# Antibody Fv variants against a DUF2267 domain-containing protein

Target, a DUF2267 domain-containing protein from Hymenobacteraceae: MIFENYLKDGKTWLHELCTYLGIDDEQKASRIFRAVLHAIRDRIQPGEAIHLGAQLPIIWKGIYFDGFSLHEPVRIRHEDEWLEFIRSKDSGADQADFPTLDHAYYAFQDVMSFLRDHISEGQYQQIAQALHSEITVPA

Starting Fv, with heavy (HC) and light (LC) chains each numbered sequentially: VH: QITLKESGPTLVKPTQTLTLTCTFSGFSLDDAKIMLSWIRQPPGKALEWLASIGANDAKFNNPSLKSRLTVTKDTSKNQVVLTMTNMDPVDTATYYCARLSRDGLIIIGFDVWGQGTLVTVSS VL: DIQMTQSPSSLSTSVGDRVTITCRASQGIFISVAWYQQKPGKAPKLLIYAASNLQSGVASRFSGSGSGTDFTFTISSLQPEDVATYFCQQVNIPSLTFGQGTKLEIK

This is the structural model for those sequences.
């Protein structure tokens, strides 16, 4: 009974995410979302990462924290490093969900727009500010 | 074959509400890769994006026009409707319906346009 | 909003000449640029997408390049039918902004 509500919430987010990404393939959308969430989680300070996770529906919170450990934030110096870092998080074969950095760029922009609309404005701005210096982030 | 056609009044008085309809064929707005958009161009000036609507009723409005814009769709008629309130002479422009498309995650841009309709706002 | 600034605003040159138009974004947009041609009284026509990809059915004399903030559109050898206004556009959804245009004429 409670598991069904959590699954419903997770599916609702996934369905809406597909419209932001402009794709119909929910399995692909789920891999893209996971990859971008893991990249953000590992790039920002651990305390910020925990706060972002708190904004997610339970199923996505579980996926977001899968494999998380305390570490120094990953150092990213250039936007192409960031896009490659996102690609490195792809669980699809041969990083096929992001064939080029262009694909990772658009996916990142779309996921950030989705988060802006689905988490608190304050939390979104904290994440955007933490990513700001090397990475173009939607306002 | 893909077509877009704008229809609606060509003359509107200041403060009135403009309603424009785009009738399309050759594609579906249930396709996640497609959005239908309204773009205007004042005489001799730049193009300005107004609003977009896509699958699952996803909607985006140009924030500089505040809440003057409403975009809706009627999939049974293959139509998208733009409503713009409180018209002013500065809103005189050619109004276009255009299709925004993707190739996978890559955004292509406005690959198909209607012929446009000139709307004059004058007392 | 991301502003797109085109240069030059107008250009007069001869058939066969190489034409170069530039566009600068107010912040980094990677390769999220499209280029359009608009002839008088007509709707724009998409020529280039993702900064450098030629749209289907577009002549090979048209090309684009650039990344980040600085983008270039080139006509390798100007033809009489290329007289038009050319626009760049940034395509980061949801905010879509166009450059002010470059009017191209033949001497």

All structures and outcomes below came from computational prediction of the interface, not from measurement.

1. LC I31->W + LC S32->Y was predicted to diminish binding sharply relative to the starting design, the first template. In CDR-L1, I31 had rested against target D102 and Y106, and S32 had hydrogen-bonded to that tyrosine. The variant could not be placed reliably, possibly because two aromatic rings needed more room than this patch offered.

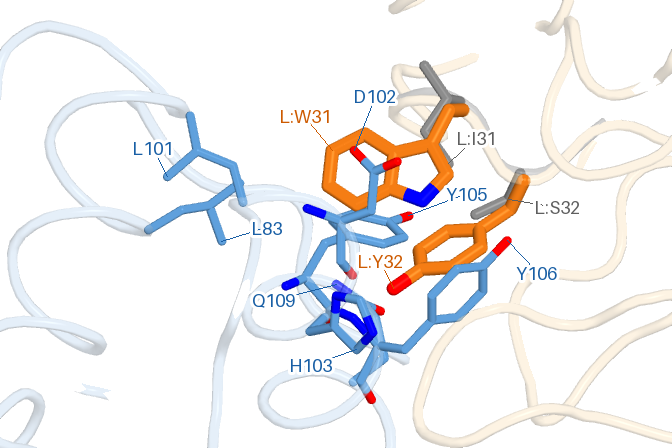
LC I31->W + LC S32->Y laid onto the template's pose near target D102 and Y106, with old side chains gray, new ones orange and target residues blue. In every panel, a dashed line is a polar contact in that particular model; the text goes by what most predictions agree on, which may be fewer bonds.

2. HC N56->S + HC L105->F gave a large predicted loss. N56 in CDR-H2 had hydrogen-bonded to target H15, while L105 in CDR-H3 had nestled among target L21, I32 and H103. No dependable binding mode emerged. A rigid ring may have fitted the leucine's site poorly, although the shorter serine could also have contributed.

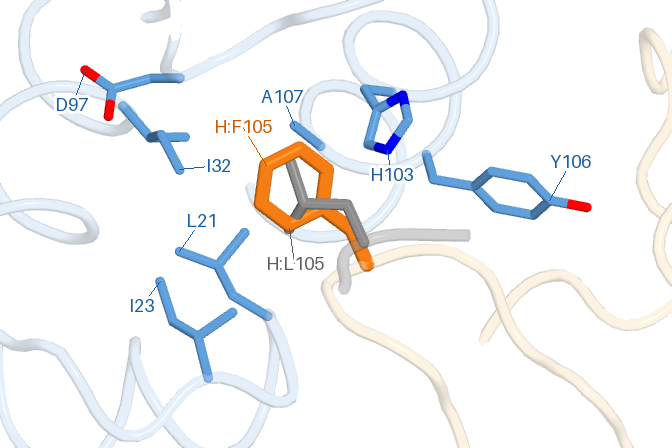
HC L105->F among target L21, I32 and H103.

3. With HC R102->I + HC L105->N, predicted binding fell steeply. R102 in CDR-H3 had formed a salt bridge with target D110 and hydrogen bonds to the backbone of target Y20 and L21. An isoleucine side chain can do neither, and asparagine is a polar substitute for leucine's hydrophobic packing. Either mutation might explain why the variant's placement was uncertain.

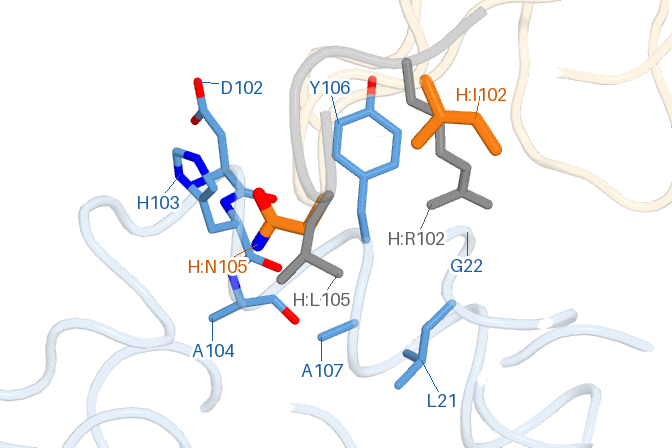
HC R102->I + HC L105->N laid onto the template's pose beside target L21, G22 and H103.

4. LC I31->S + LC S32->A was predicted to boost binding and became the template. S31 hydrogen-bonded to target D102, where isoleucine had only made packing contact, and a hydroxyl plausibly suited that carboxylate better. A32 gave up the hydrogen bond to target Y106 but stayed against it. Nearby, LC Q27 picked up contact with target T136.

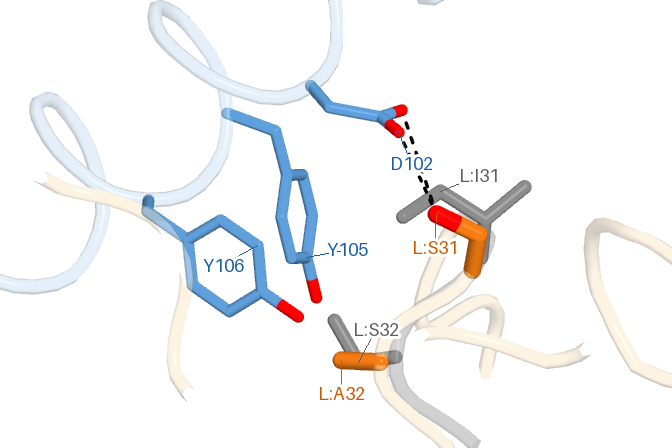
LC I31->S + LC S32->A with target D102, Y105 and Y106.

5. HC F60->V + LC I29->W brought a heavy predicted loss. V60 still touched target Y20. W29 traded a backbone hydrogen bond to target Y105 for packing across target E79, D80, L83, L101 and Y105. Elsewhere, CDR-H2 gained contacts, but HC A32 left target G22, HC I107 left target Y106 and LC Q27 left target T136. Accommodating the tryptophan may have disturbed the wider fit.

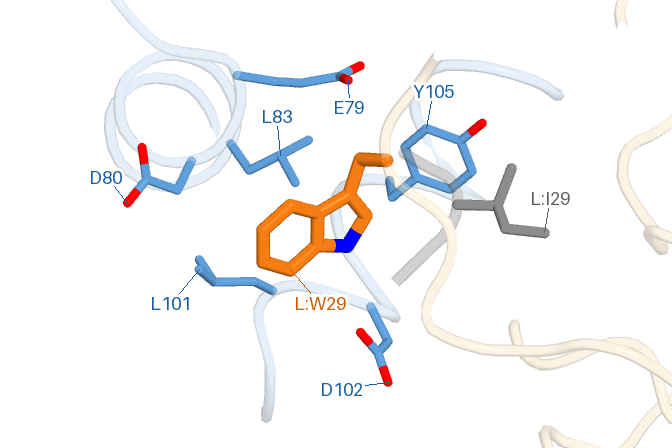
LC I29->W near target E79, L83, L101 and Y105, with the template laid onto the new pose.

6. LC S31->Y + LC A32->F was predicted to diminish binding greatly. The small residues facing target D102 and Y106 gave way to rings, and the complex could not be modelled with confidence. As in step 1, crowding was a likely cause.

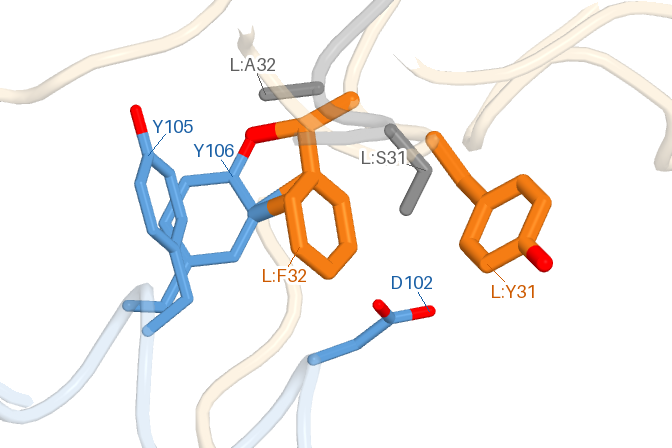
LC S31->Y + LC A32->F beside target D102, Y105 and Y106.

7. For LC I29->F + LC S31->G, the result was a predicted loss. F29 lost the backbone hydrogen bond to target Y105 and found no lasting partner. G31, lacking the hydroxyl that had bonded to target D102, only grazed target Y105 and Y106. LC Q27 and G28 also let go of target T136, and new contacts elsewhere apparently did not compensate.

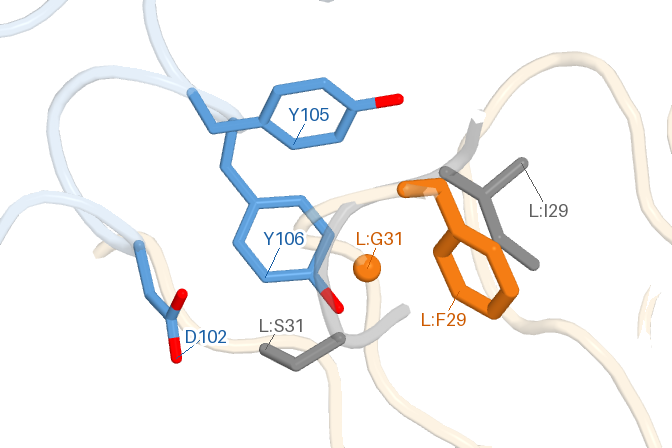
LC I29->F + LC S31->G with target D102, Y105 and Y106.

8. HC G104->D + LC F30->M produced a predicted gain, and both mutations were carried forward. G104 had merely brushed target L21, G22 and I23, whereas D104 formed a salt bridge with target K28. Flexible M30 kept the phenylalanine's contacts with target L83, L101, D102 and Y105, though not E79. The new charge pair was a plausible source of the gain, but neither mutation was tried alone.

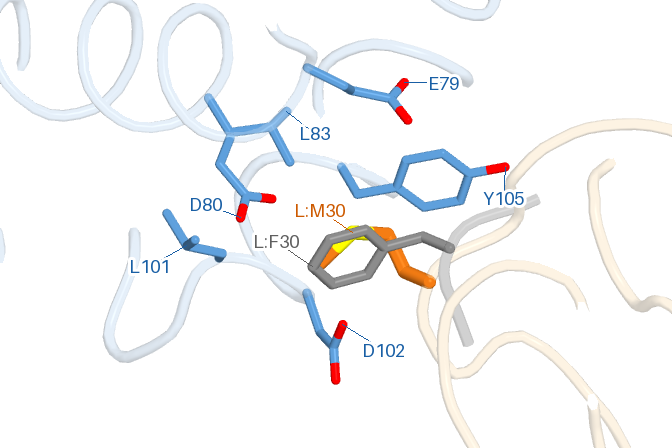
LC F30->M among target L83, L101, D102 and Y105.

9. HC R102->K + LC I29->W was predicted to diminish binding. Lysine kept the salt bridge to target D110 and the bond to the target Y20 backbone but missed that of L21, suggesting that arginine's branched head offered more than charge. W29 made broad contact, including with target L83 and L101, yet LC M30 lost those same residues. The tryptophan thus seemed partly to displace its neighbour.

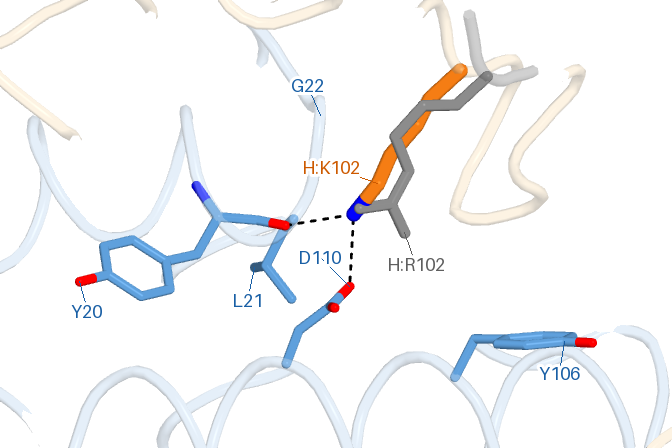
HC R102->K with target Y20, L21 and D110.

10. HC F60->R + HC I107->L left predicted binding essentially unchanged, so the template stayed. R60 lay against target Y20 as phenylalanine had, and L107 took over isoleucine's contact with target Y106. Arginine's long side chain can pack on a ring, and leucine closely resembles isoleucine, which may explain the tolerance.

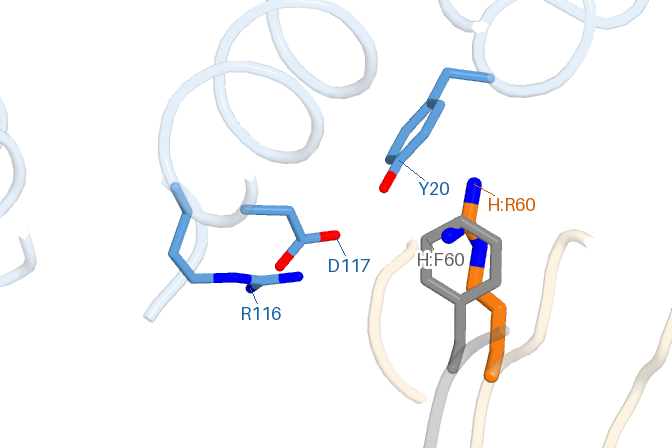
HC F60->R near target Y20, R116 and D117.

11. HC F60->V + HC I106->P led to a large predicted loss. F60 had touched target Y20, and I106 had lain across target D102, H103 and Y106. The variant had no trustworthy pose. Proline may have distorted CDR-H3, but V60 was also present in the loss at step 5 and could have shared the blame.

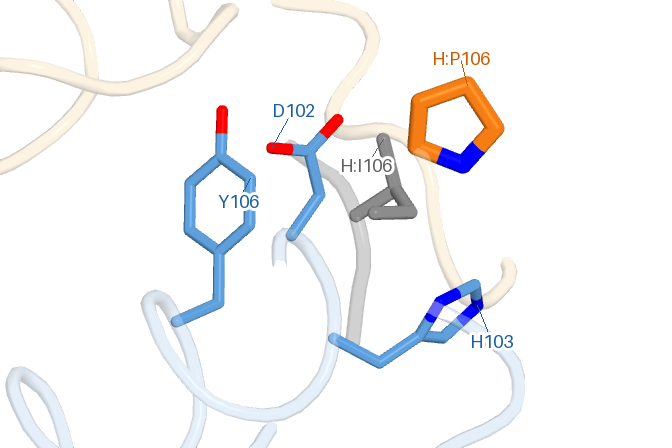
HC I106->P laid onto the template's pose by target D102, H103 and Y106.

12. HC R102->E + HC L105->R was predicted to diminish binding severely. Glutamate put a negative charge where arginine had paired with target D110. R105 put a positive one where leucine had met target L21, I23, I32 and H103, a largely hydrophobic group. Both looked like chemical mismatches, though the modelled complex was too uncertain to show new contacts.

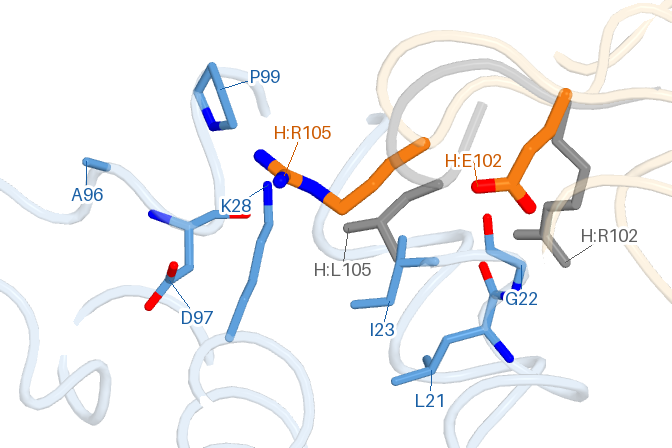
HC R102->E + HC L105->R laid onto the template's pose near target L21, G22, I23 and K28.

13. HC L105->N + LC N92->Y caused a steep predicted loss. N105 hydrogen-bonded to the backbone of target H103 but abandoned the packing with target L21, I23 and I32. In CDR-L3, Y92 stayed against target Y105 and bonded to target E79, while LC A32 and V91 stopped packing against target Y106. The added hydrogen bonds apparently could not replace the lost nonpolar contact.

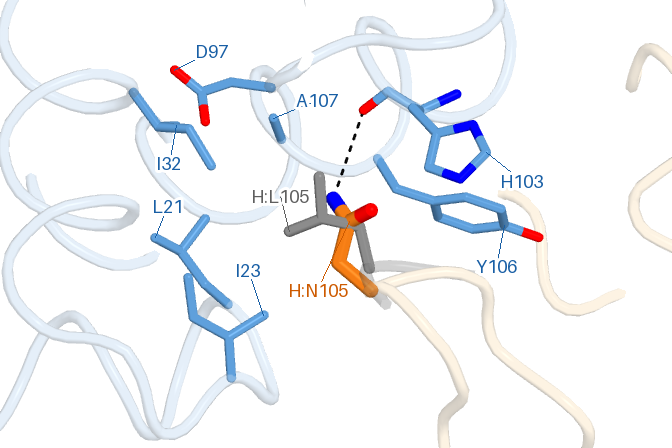
HC L105->N among target L21, I23, I32 and H103.

14. HC A32->P + HC A58->V was predicted to boost binding and gave the next template. In CDR-H1, A32 had touched target G22 and I23 and made a backbone hydrogen bond to target D24. P32 instead sat against target C18, I23 and D24. V58 reached target E16 and Y20 in addition to the T19 that alanine had touched. Modestly larger nonpolar residues probably filled this edge better, and proline may have steadied its loop.

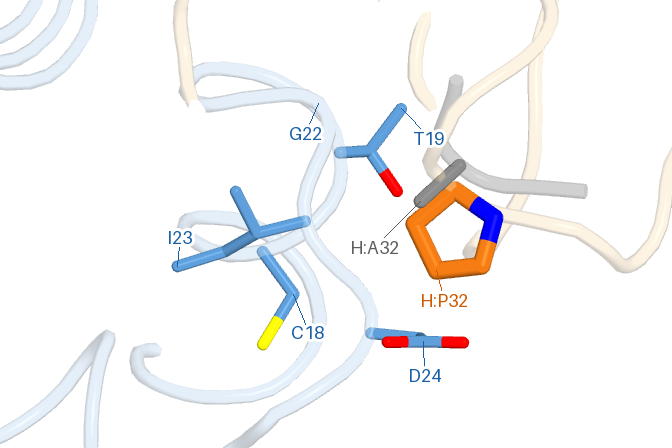
HC A32->P beside target C18, I23 and D24.

15. After HC P32->E + HC I106->L, predicted binding dropped sharply. No reliable pose was found. Glutamate in the proline's place would have brought a negative charge close to target D24, and leucine's different branching may have upset the fit that I106 had against target H103 and Y106.

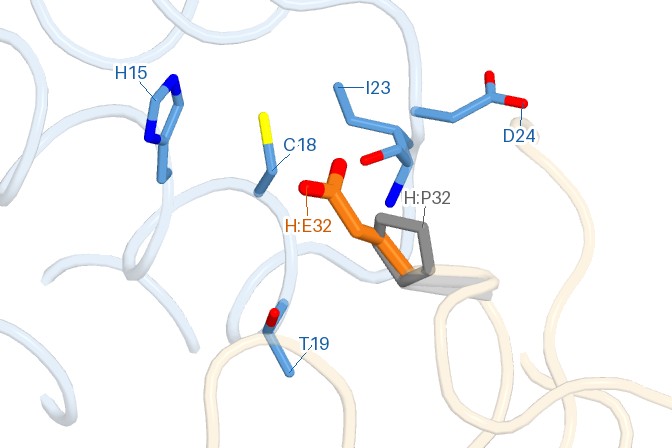
HC P32->E laid onto the template's pose near target C18, I23 and D24.

16. HC I106->R + LC M30->Y resulted in a major predicted loss. The Fv shifted on the target, and R106 held no stable contact where isoleucine had met target H103 and Y106. Y30 touched target E79 in place of methionine's patch around target L83 and L101. HC K33 also lost its salt bridge to target D24. Either larger residue could have driven the move.

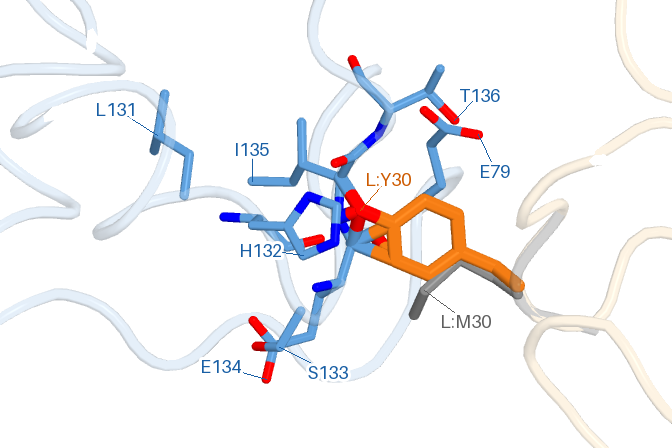
LC M30->Y with target E79 and L131 to T136, with the template laid onto the new pose.

17. HC N56->D + LC P94->Q made little difference to predicted binding and was not kept. N56 had hydrogen-bonded to target H15 and T19, which D56 only skimmed. Q94 exchanged proline's contact with target R116 for a hydrogen bond to target S113. The weaker contact on one chain and the new bond on the other may have balanced out.

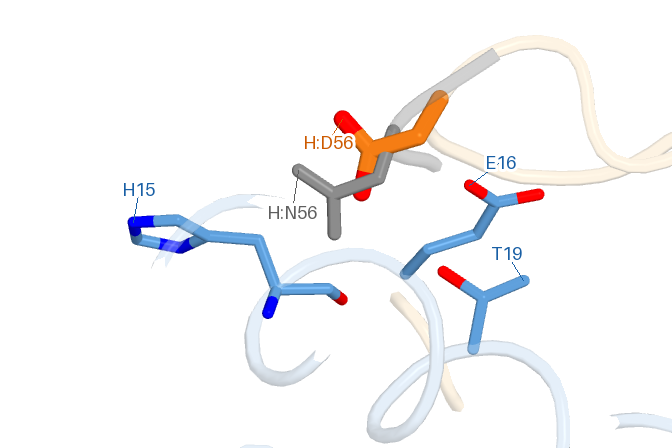
HC N56->D with target H15, E16 and T19.

The best design overall was the template from step 14, a large predicted gain over the start. It carried HC A32->P + HC A58->V + HC G104->D + LC F30->M + LC I31->S + LC S32->A, and its interface was modelled with confidence.

Final Fv: VH: QITLKESGPTLVKPTQTLTLTCTFSGFSLDDPKIMLSWIRQPPGKALEWLASIGANDVKFNNPSLKSRLTVTKDTSKNQVVLTMTNMDPVDTATYYCARLSRDDLIIIGFDVWGQGTLVTVSS VL: DIQMTQSPSSLSTSVGDRVTITCRASQGIMSAVAWYQQKPGKAPKLLIYAASNLQSGVASRFSGSGSGTDFTFTISSLQPEDVATYFCQQVNIPSLTFGQGTKLEIK

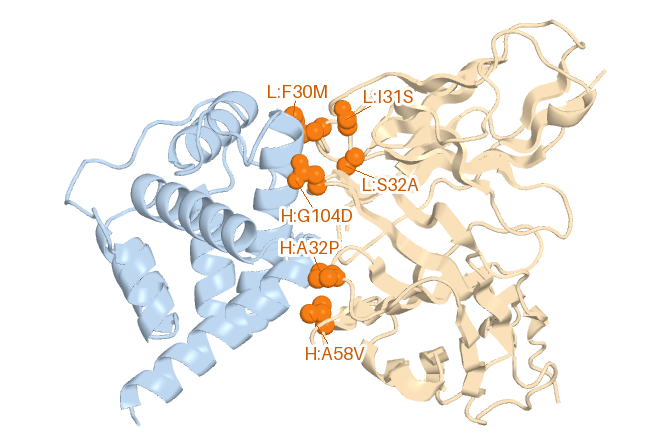
The whole final complex, with the target pale blue, the binder pale orange and side chains that differ from the start as orange spheres.

The predictions favored an interface built around CDR-H3. It had arginine at HC 102 to engage target D110 and the Y20 and L21 backbone, aspartate at HC 104 facing target K28, and leucine at HC 105 against target L21, I23 and I32. Isoleucine at HC 106 and either isoleucine or leucine at HC 107 covered target Y106. Around this core, they favored compact nonpolar residues at HC 32 and 58, methionine at LC 30 against target L83 and L101, and small serine and alanine at LC 31 and 32 near target D102 and Y106.

Because mutations came in pairs, preferences at single positions remained inferences. On that basis, the predictions argued against aromatic residues at LC 29, 31 and 32, valine at HC 60, an acid at HC 32, a polar, charged or aromatic residue at HC 105, and replacing HC R102 or I106.